The target is the tRNA A-37 threonylcarbamoyl transferase component Bud32, from Verrucomicrobiota.

Target sequence: MRDVKDTLRSLVRIGYDGRVWKTFRGPKADERFANEVRILRHLEERGCPFVPRLLESEPDQLRIVTSNCGQRVEHLSEDRAKQIFAELEAYGVRHDDAEVRNITYRASDGRFCVIDFEFATLLDGPST

Starting minibinder sequence: QSYIIKKYFKAALKGGLENLKDAFEYLMGLAESKGDKEEMKEIEKLFKKYLKLYIEKEKKKKQ

Structure prediction before any mutation:
Amino acid sequence: MRDVKDTLRSLVRIGYDGRVWKTFRGPKADERFANEVRILRHLEERGCPFVPRLLESEPDQLRIVTSNCGQRVEHLSEDRAKQIFAELEAYGVRHDDAEVRNITYRASDGRFCVIDFEFATLLDGPST
Amino acid sequence: QSYIIKKYFKAALKGGLENLKDAFEYLMGLAESKGDKEEMKEIEKLFKKYLKLYIEKEKKKKQ
């Protein structure tokens, strides 16, 4: 298990099988955990192909296990980043922390991905 | 050197055209950040090669 991120708000580790383990901690950790789970489930239901898949959810430990979306990109044009976050909004999610640091490159299929949905907003469906 | 670039494009080819474009942008971004103009030229050359392979693959599917 390798540490990727170790902050007051979260611990992110990568297992040797490539799965990503994220533990939420610190202020409002339960709310941030619940929001990320809700957003990831919504995106999977809509078939969004460029986000982590939620593999396990452990509420008692505030921990999720997801698929690996690769490492954060070092350089990406602002225009491409805006396009990627706009594509996410077409799936009904506004990221609300839409920064290049939350974009990764998944080398297994050659795709830019978006991660870290703890602050994301679920947009309303089509109006009646 | 070109082996690594080919590896990225081979993986992207499985996902189709959009993934080939993303691989190109990712690899060009890395090469540009290093100022490696020869690598940028090699990436452009190999992108054209793998784009041609994608087109031939799609043509065979329609047969």

Every structure and binding outcome here comes from computational prediction, not from measurement.

The first step is E18Q, in the binder's second helix, where Glu18 only grazes the target's Arg80. Following E18Q, the complex shows improved predicted binding. Gln18 now rests against Arg80. Losing a negative charge beside an arginine is not an obvious gain, but the glutamate formed no salt bridge, so closer packing may matter more. This becomes the working design.

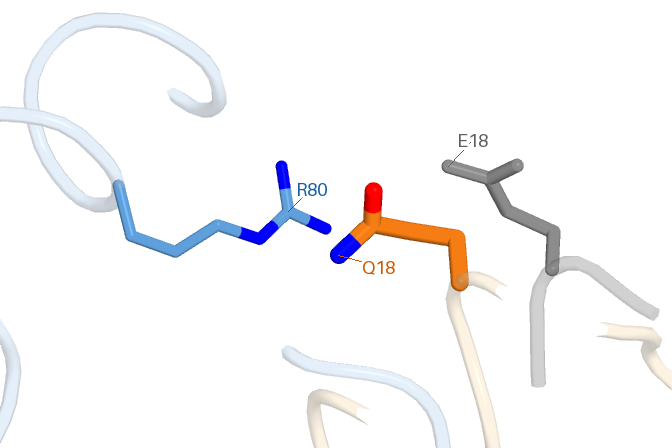
E18Q beside the target's Arg80, with the old side chain gray, the new one orange and target residues blue. Each close-up shows one of several predicted models, with close polar atoms joined by dashes; only those that persist from model to model count as bonds in the text.

Next comes D22Y. The binder's Asp22, one turn along, forms a salt bridge with the target's Arg80 and lies against its Phe112. This mutation is flagged as probably far looser than the working design, and the prediction cannot place the binder reliably. Tyrosine gives up the charge pairing and may be too bulky for the site. Asp22 stays.

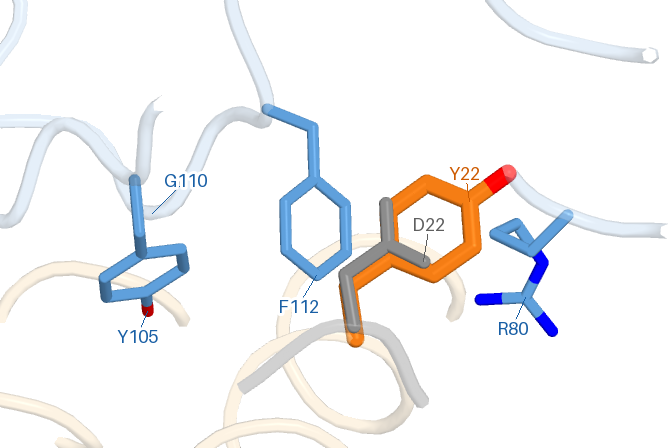
D22Y with the target's Arg80, Tyr105, Gly110 and Phe112.

A23V enlarges the binder's neighboring Ala23, which brushes the target's Tyr105. Here is what it does: it sharply lowers predicted affinity. No dependable bound arrangement emerges. Valine is branched close to the backbone, so it may crowd a tight space or weaken the helix. Alanine is retained.

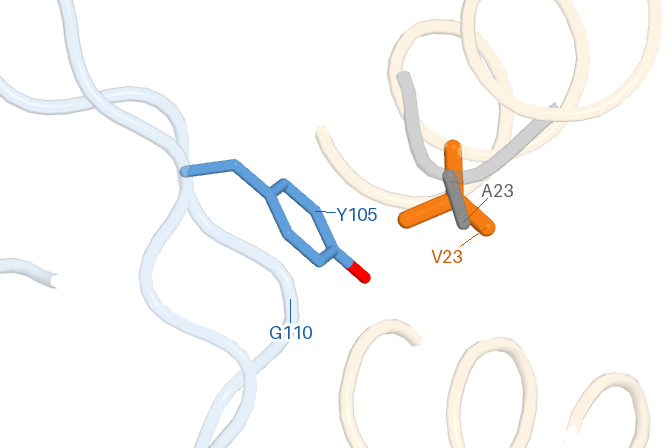
A23V near the target's Tyr105 and Gly110.

D22N keeps the size of the binder's Asp22 but removes the charge that pairs with the target's Arg80. After this mutation, modelled binding is essentially unchanged. Asn22 hydrogen-bonds to the target's Arg80 and Gly110 backbone and still meets Phe112. Meanwhile, the binder's Glu25 trades its hydrogen bond to the target's Ser77 backbone for a salt bridge with Arg80, which plausibly compensates. The working design keeps Asp22.

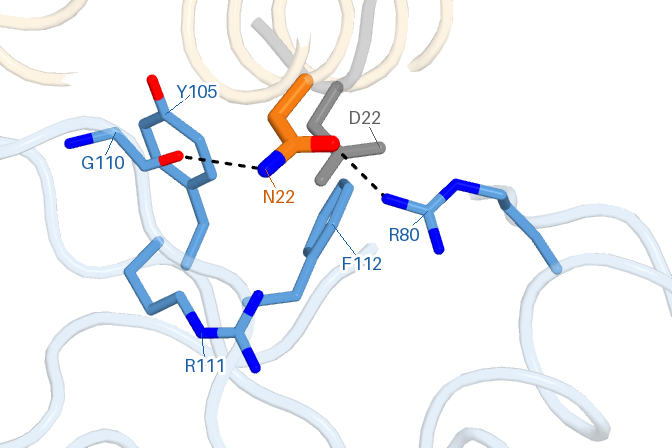
D22N among the target's Arg80, Tyr105, Gly110, Arg111 and Phe112.

E25L and Y26M arrive together in the second helix. Glu25 touches the target's Leu76 and bonds to its Ser77 backbone, while Tyr26 lies against the target's Tyr105 and Phe112. The pair is predicted to bind far more loosely than the working design and is dropped. With no trustworthy bound structure, the cause could be the lost hydrogen bond, the lost aromatic ring or both.

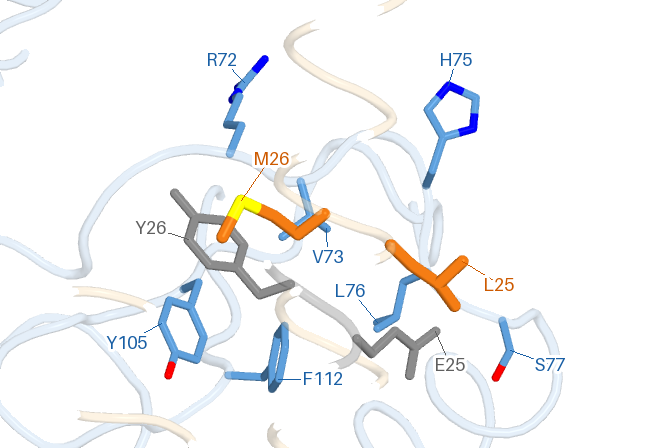
E25L and Y26M with target residues including Leu76, Ser77, Tyr105 and Phe112.

Y26E changes only the binder's tyrosine, the partner of the target's Tyr105 and Phe112. Its effect is to lower computed affinity greatly, leaving the binding geometry uncertain. A charged carboxylate is costly to remove from water and is probably a poor substitute for a ring against these aromatic side chains. Tyr26 remains.

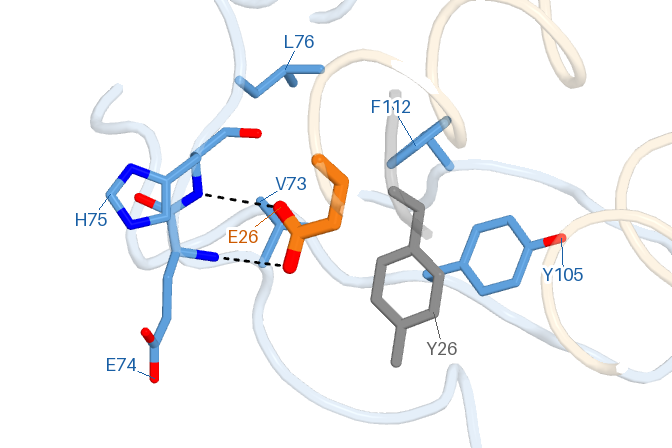
Y26E with target residues including Val73, Tyr105 and Phe112.

The next step combines N19P and E32D in the second helix. Asn19 hydrogen-bonds to the target's Asp109 backbone and sits against its Gly110, whereas Glu32 has no lasting target contact. Following both mutations, predicted binding is about the same. Pro19 only skims the target's loop from Asp109 to Arg111, and Asp32 finds no partner. The hydrogen bond seems dispensable here, unless the changes offset each other. Neither is carried forward.

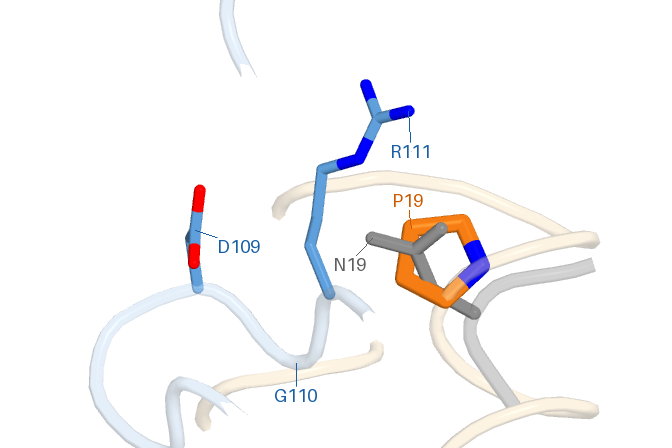
N19P beside the target's Asp109, Gly110 and Arg111.

A12H enlarges a first-helix alanine that lightly touches the target's Asp109 and Gly110, and E25D shortens the glutamate that reaches its Leu76 and Ser77. This variant is flagged as probably much looser than the working design, with no reliable placement on the target. Histidine may not fit beside the loop, or aspartate may fall short of Ser77. Both are discarded.

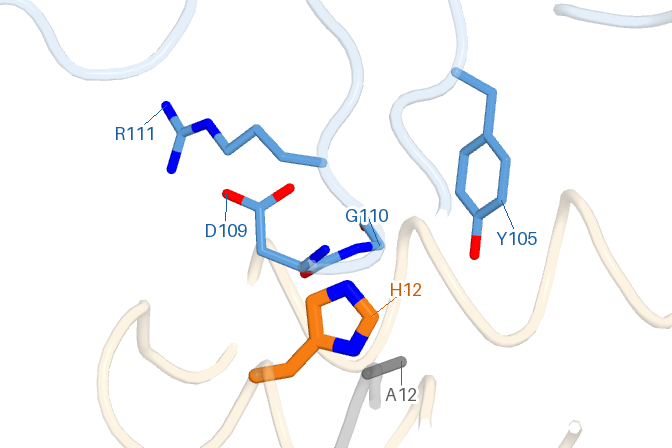
A12H near the target's Tyr105, Asp109, Gly110 and Arg111.

N19E and S33P alter opposite ends of the second helix. Asn19 bonds to the target's Asp109 backbone, and Ser33 grazes its Glu74 and His75. Together, the mutations raise predicted affinity. Glu19 loses the hydrogen bond but stays against the target's Gly110, while Pro33 settles onto His75. The proline ring may offer histidine a better packing surface, though glutamate could also contribute. Both enter the working design.

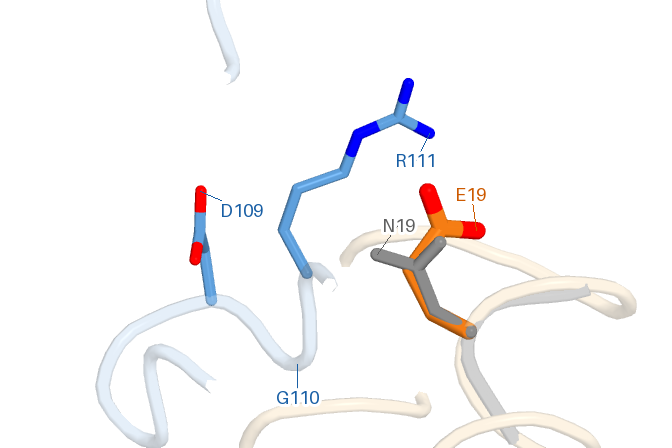
N19E with the target's Asp109, Gly110 and Arg111.

In the first helix, A11R is paired with G15A. Ala11 brushes the target's Ala107, Ser108 and Asp109, and Gly15 makes no consistent contact. With these mutations, the complex shows severely impaired predicted binding. Arg11 only skims Ala107 and Ser108, and Ala15 just reaches Asp109. Such faint contacts do not explain so large a loss, although a long arginine may be awkward beside this loop. The pair is set aside.

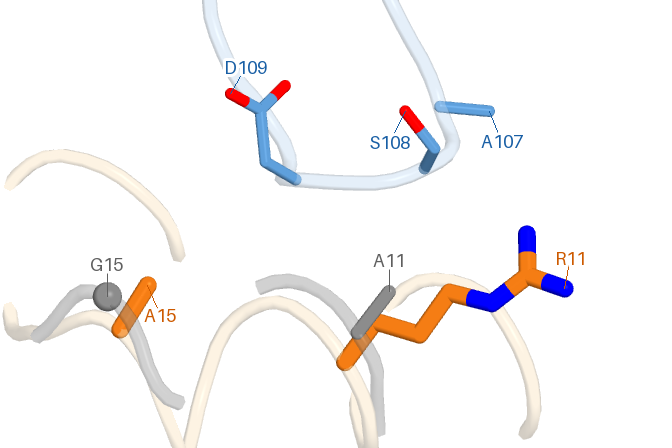
A11R and G15A beside the target's Ala107, Ser108 and Asp109.

E19N restores the binder's asparagine where Glu19 rests on the target's Gly110, and L30I changes a second-helix leucine with no regular target partner. The combination is expected to be looser than the working design. Asn19 regains its bond to the target's Asp109 backbone and still meets Gly110, while Ile30 remains unengaged. The contacts leave the decline unexplained, and neither mutation is kept.

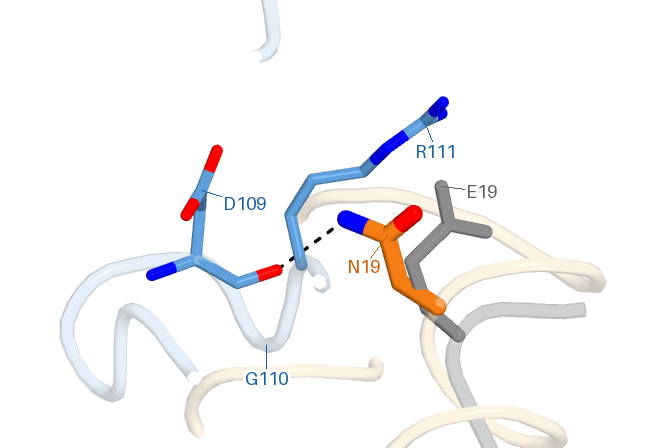
E19N with the target's Asp109, Gly110 and Arg111.

E19N now comes with G15A, again starting from a Glu19 against the target's Gly110 and a Gly15 without a steady partner. Here is what this pairing does: it lowers modelled affinity. Ala15 presses on the target's Asp109, and Asn19 bonds to that residue's backbone but no longer packs against Gly110. The two may fit the loop less well together in this setting. The working design is unchanged.

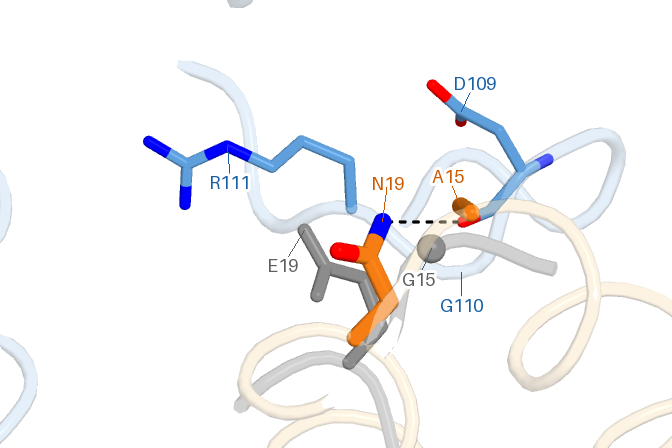
G15A and E19N near the target's Asp109, Gly110 and Arg111.

Y8H accompanies E19N in the next step. Tyr8, in the first helix, lies against the target's Tyr105 and Ala107, and Glu19 against its Gly110. Following these mutations, the complex shows improved predicted binding. His8 both packs against Tyr105 and hydrogen-bonds to it. Asn19 bonds to the backbone and side chain of the target's Asp109 and leans on its Arg111.

Elsewhere, the binder's Asp22 gains packing and a salt bridge with Arg111 and its Ala11 meets Asp109, while its Tyr26 loses contact with the target's Val73. The smaller histidine may let the binder settle closer to the loop. E19N fared worse with other partners, which points toward His8 or the combination, but Y8H is not tested alone. Both are carried forward.

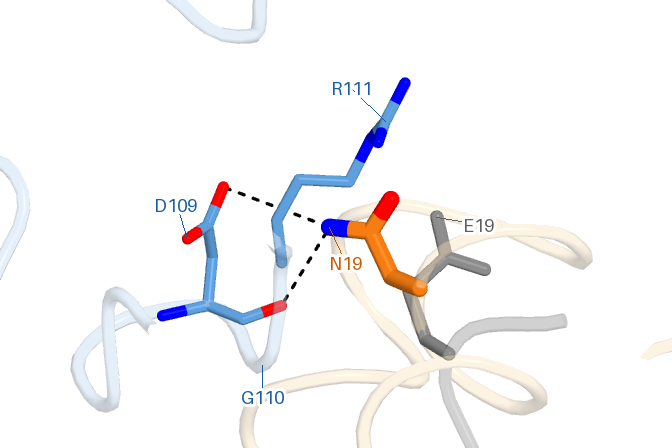
E19N alongside the target's Asp109, Gly110 and Arg111.

A12N and G29L enlarge a small residue in each of the first two helices. Ala12 grazes the target's Asp109 and Gly110, and Gly29 its His75. The pair is flagged as probably far looser than the working design, and no convincing complex is predicted. A light contact need not mean spare room, and either larger side chain could hold the surfaces apart. Neither is adopted.

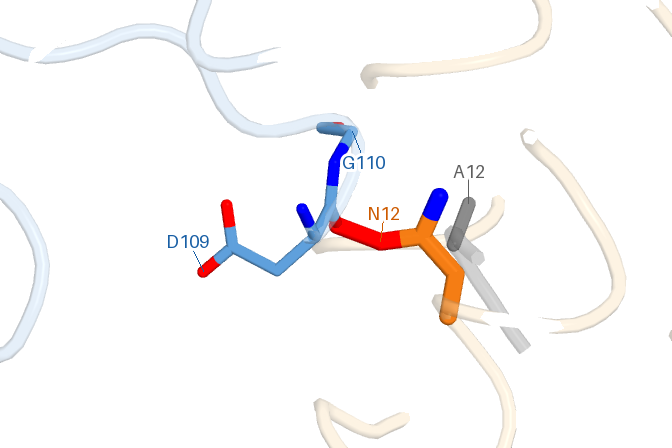
A12N beside the target's Asp109 and Gly110.

L27F replaces a second-helix leucine that has no persistent contact with the target. This mutation greatly lowers predicted affinity, and the binder's position becomes uncertain. No lost contact of Leu27 accounts for this, but phenylalanine may disturb the packing between the binder's own helices. Leucine stays.

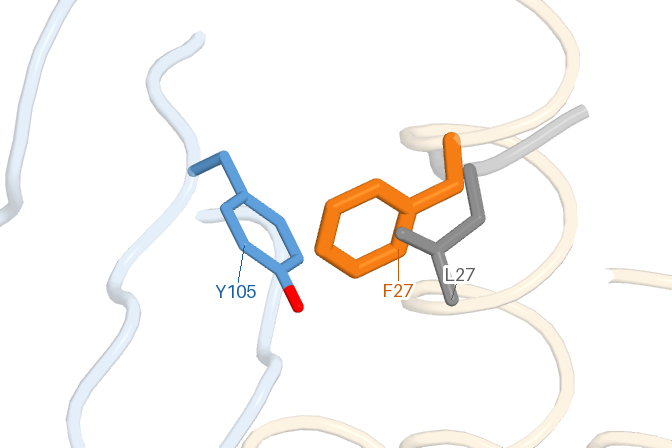
L27F with the target's Tyr105.

L13E and G15A change first-helix residues that both lack steady target contacts. With the two in place, computed binding improves. Glu13 still has no target partner, and Ala15 only brushes the target's Asp109. The binder's Gln18 gains packing against the target's Arg111, while its Ala11 loses packing against Asp109. These small shifts offer no clear explanation. Alanine favors a helix more than glycine does, but G15A also appeared in weaker variants, so any benefit would depend on context. Both join the working design.

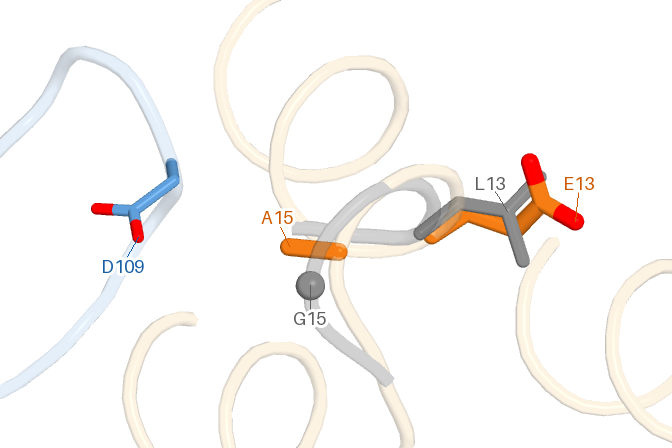
L13E and G15A with the target's Asp109.

D22N returns, this time with Y26L. The binder's Asp22 now bridges the target's Arg80 and Arg111 and bonds to its Phe112 backbone, while Tyr26 lies against the target's Tyr105 and Phe112. The variant is predicted to be much looser than the working design and is rejected. Asn22 hydrogen-bonds to Arg80 and the target's Gly110 backbone but cannot form salt bridges, and Leu26 keeps Tyr105 but loses Phe112. The binder's His8 and Asn19 also lose their bonds to target side chains. The earlier tolerance of D22N casts suspicion on Y26L, but the charge may matter more now that Arg111 is engaged.

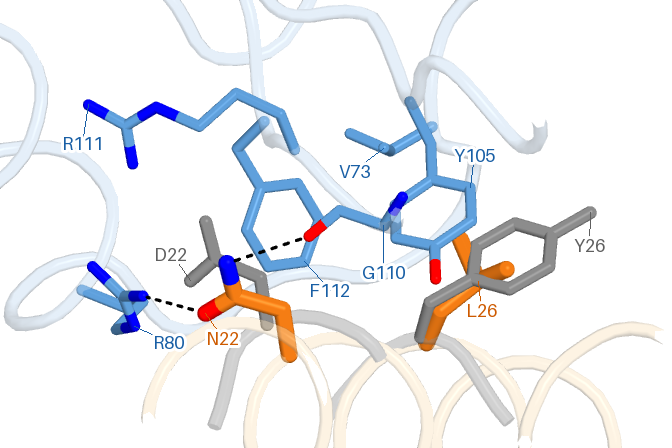
D22N and Y26L with target residues including Arg80, Tyr105, Arg111 and Phe112.

D22E lengthens the binder's acid between those two target arginines, while E25L replaces a glutamate that bonds to the target's Ser77 and rests on its Arg80 and Phe112. The effect is lower predicted affinity. Glu22 keeps the salt bridges but comes close to the target's negatively charged Glu87. Leu25 preserves the packing but not the Ser77 hydrogen bonds, and the binder's Asn19 loses some loop contacts. Charge repulsion, lost bonds or both may be responsible, and neither mutation is kept.

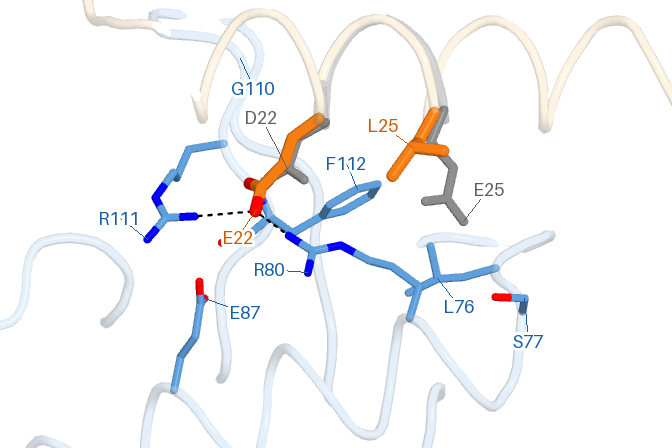
D22E and E25L with target residues including Ser77, Arg80, Glu87, Arg111 and Phe112.

The best design overall carries Y8H, L13E, G15A, E18Q and S33P. It is predicted to bind far better than the starting design, with a confidently modelled interface.

Final sequence: QSYIIKKHFKAAEKAGLQNLKDAFEYLMGLAEPKGDKEEMKEIEKLFKKYLKLYIEKEKKKKQ

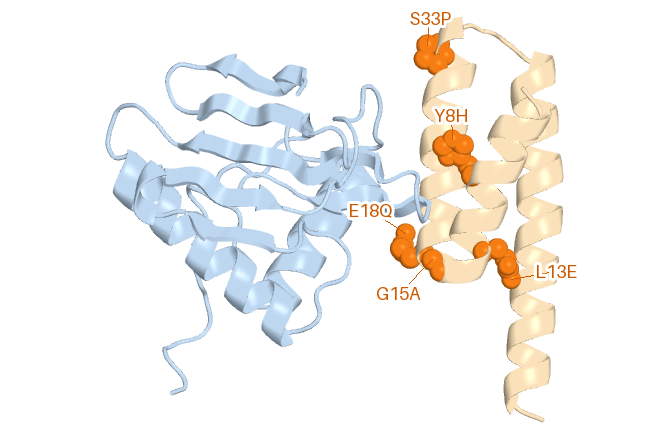
The whole final complex, with the target pale blue, the binder pale orange and side chains that differ from the start as orange spheres.

The predictions favor a binder whose second helix presents a short acid at position 22 to the target's Arg80 and Arg111, and an aromatic ring at 26 to its Tyr105 and Phe112. They also favor glutamate at 25, within reach of the target's Ser77, although this position changed only alongside others. Around that center, the binder's Gln18 and Asn19 engage the target's stretch from Asp109 to Arg111, His8 bonds to the target's Tyr105, and Pro33 rests on its His75. Position 19 accepts several side chains, and the support for His8, Glu13, Ala15 and Pro33 comes only from paired mutations.

The predictions argue against a bulky ring at binder position 22, an acid at 26, and enlarging Ala23 or Leu27. Less directly, they disfavor larger residues at 11, 12 and 29, nonaromatic replacements at 26, and a longer acid at 22 that approaches the target's Glu87.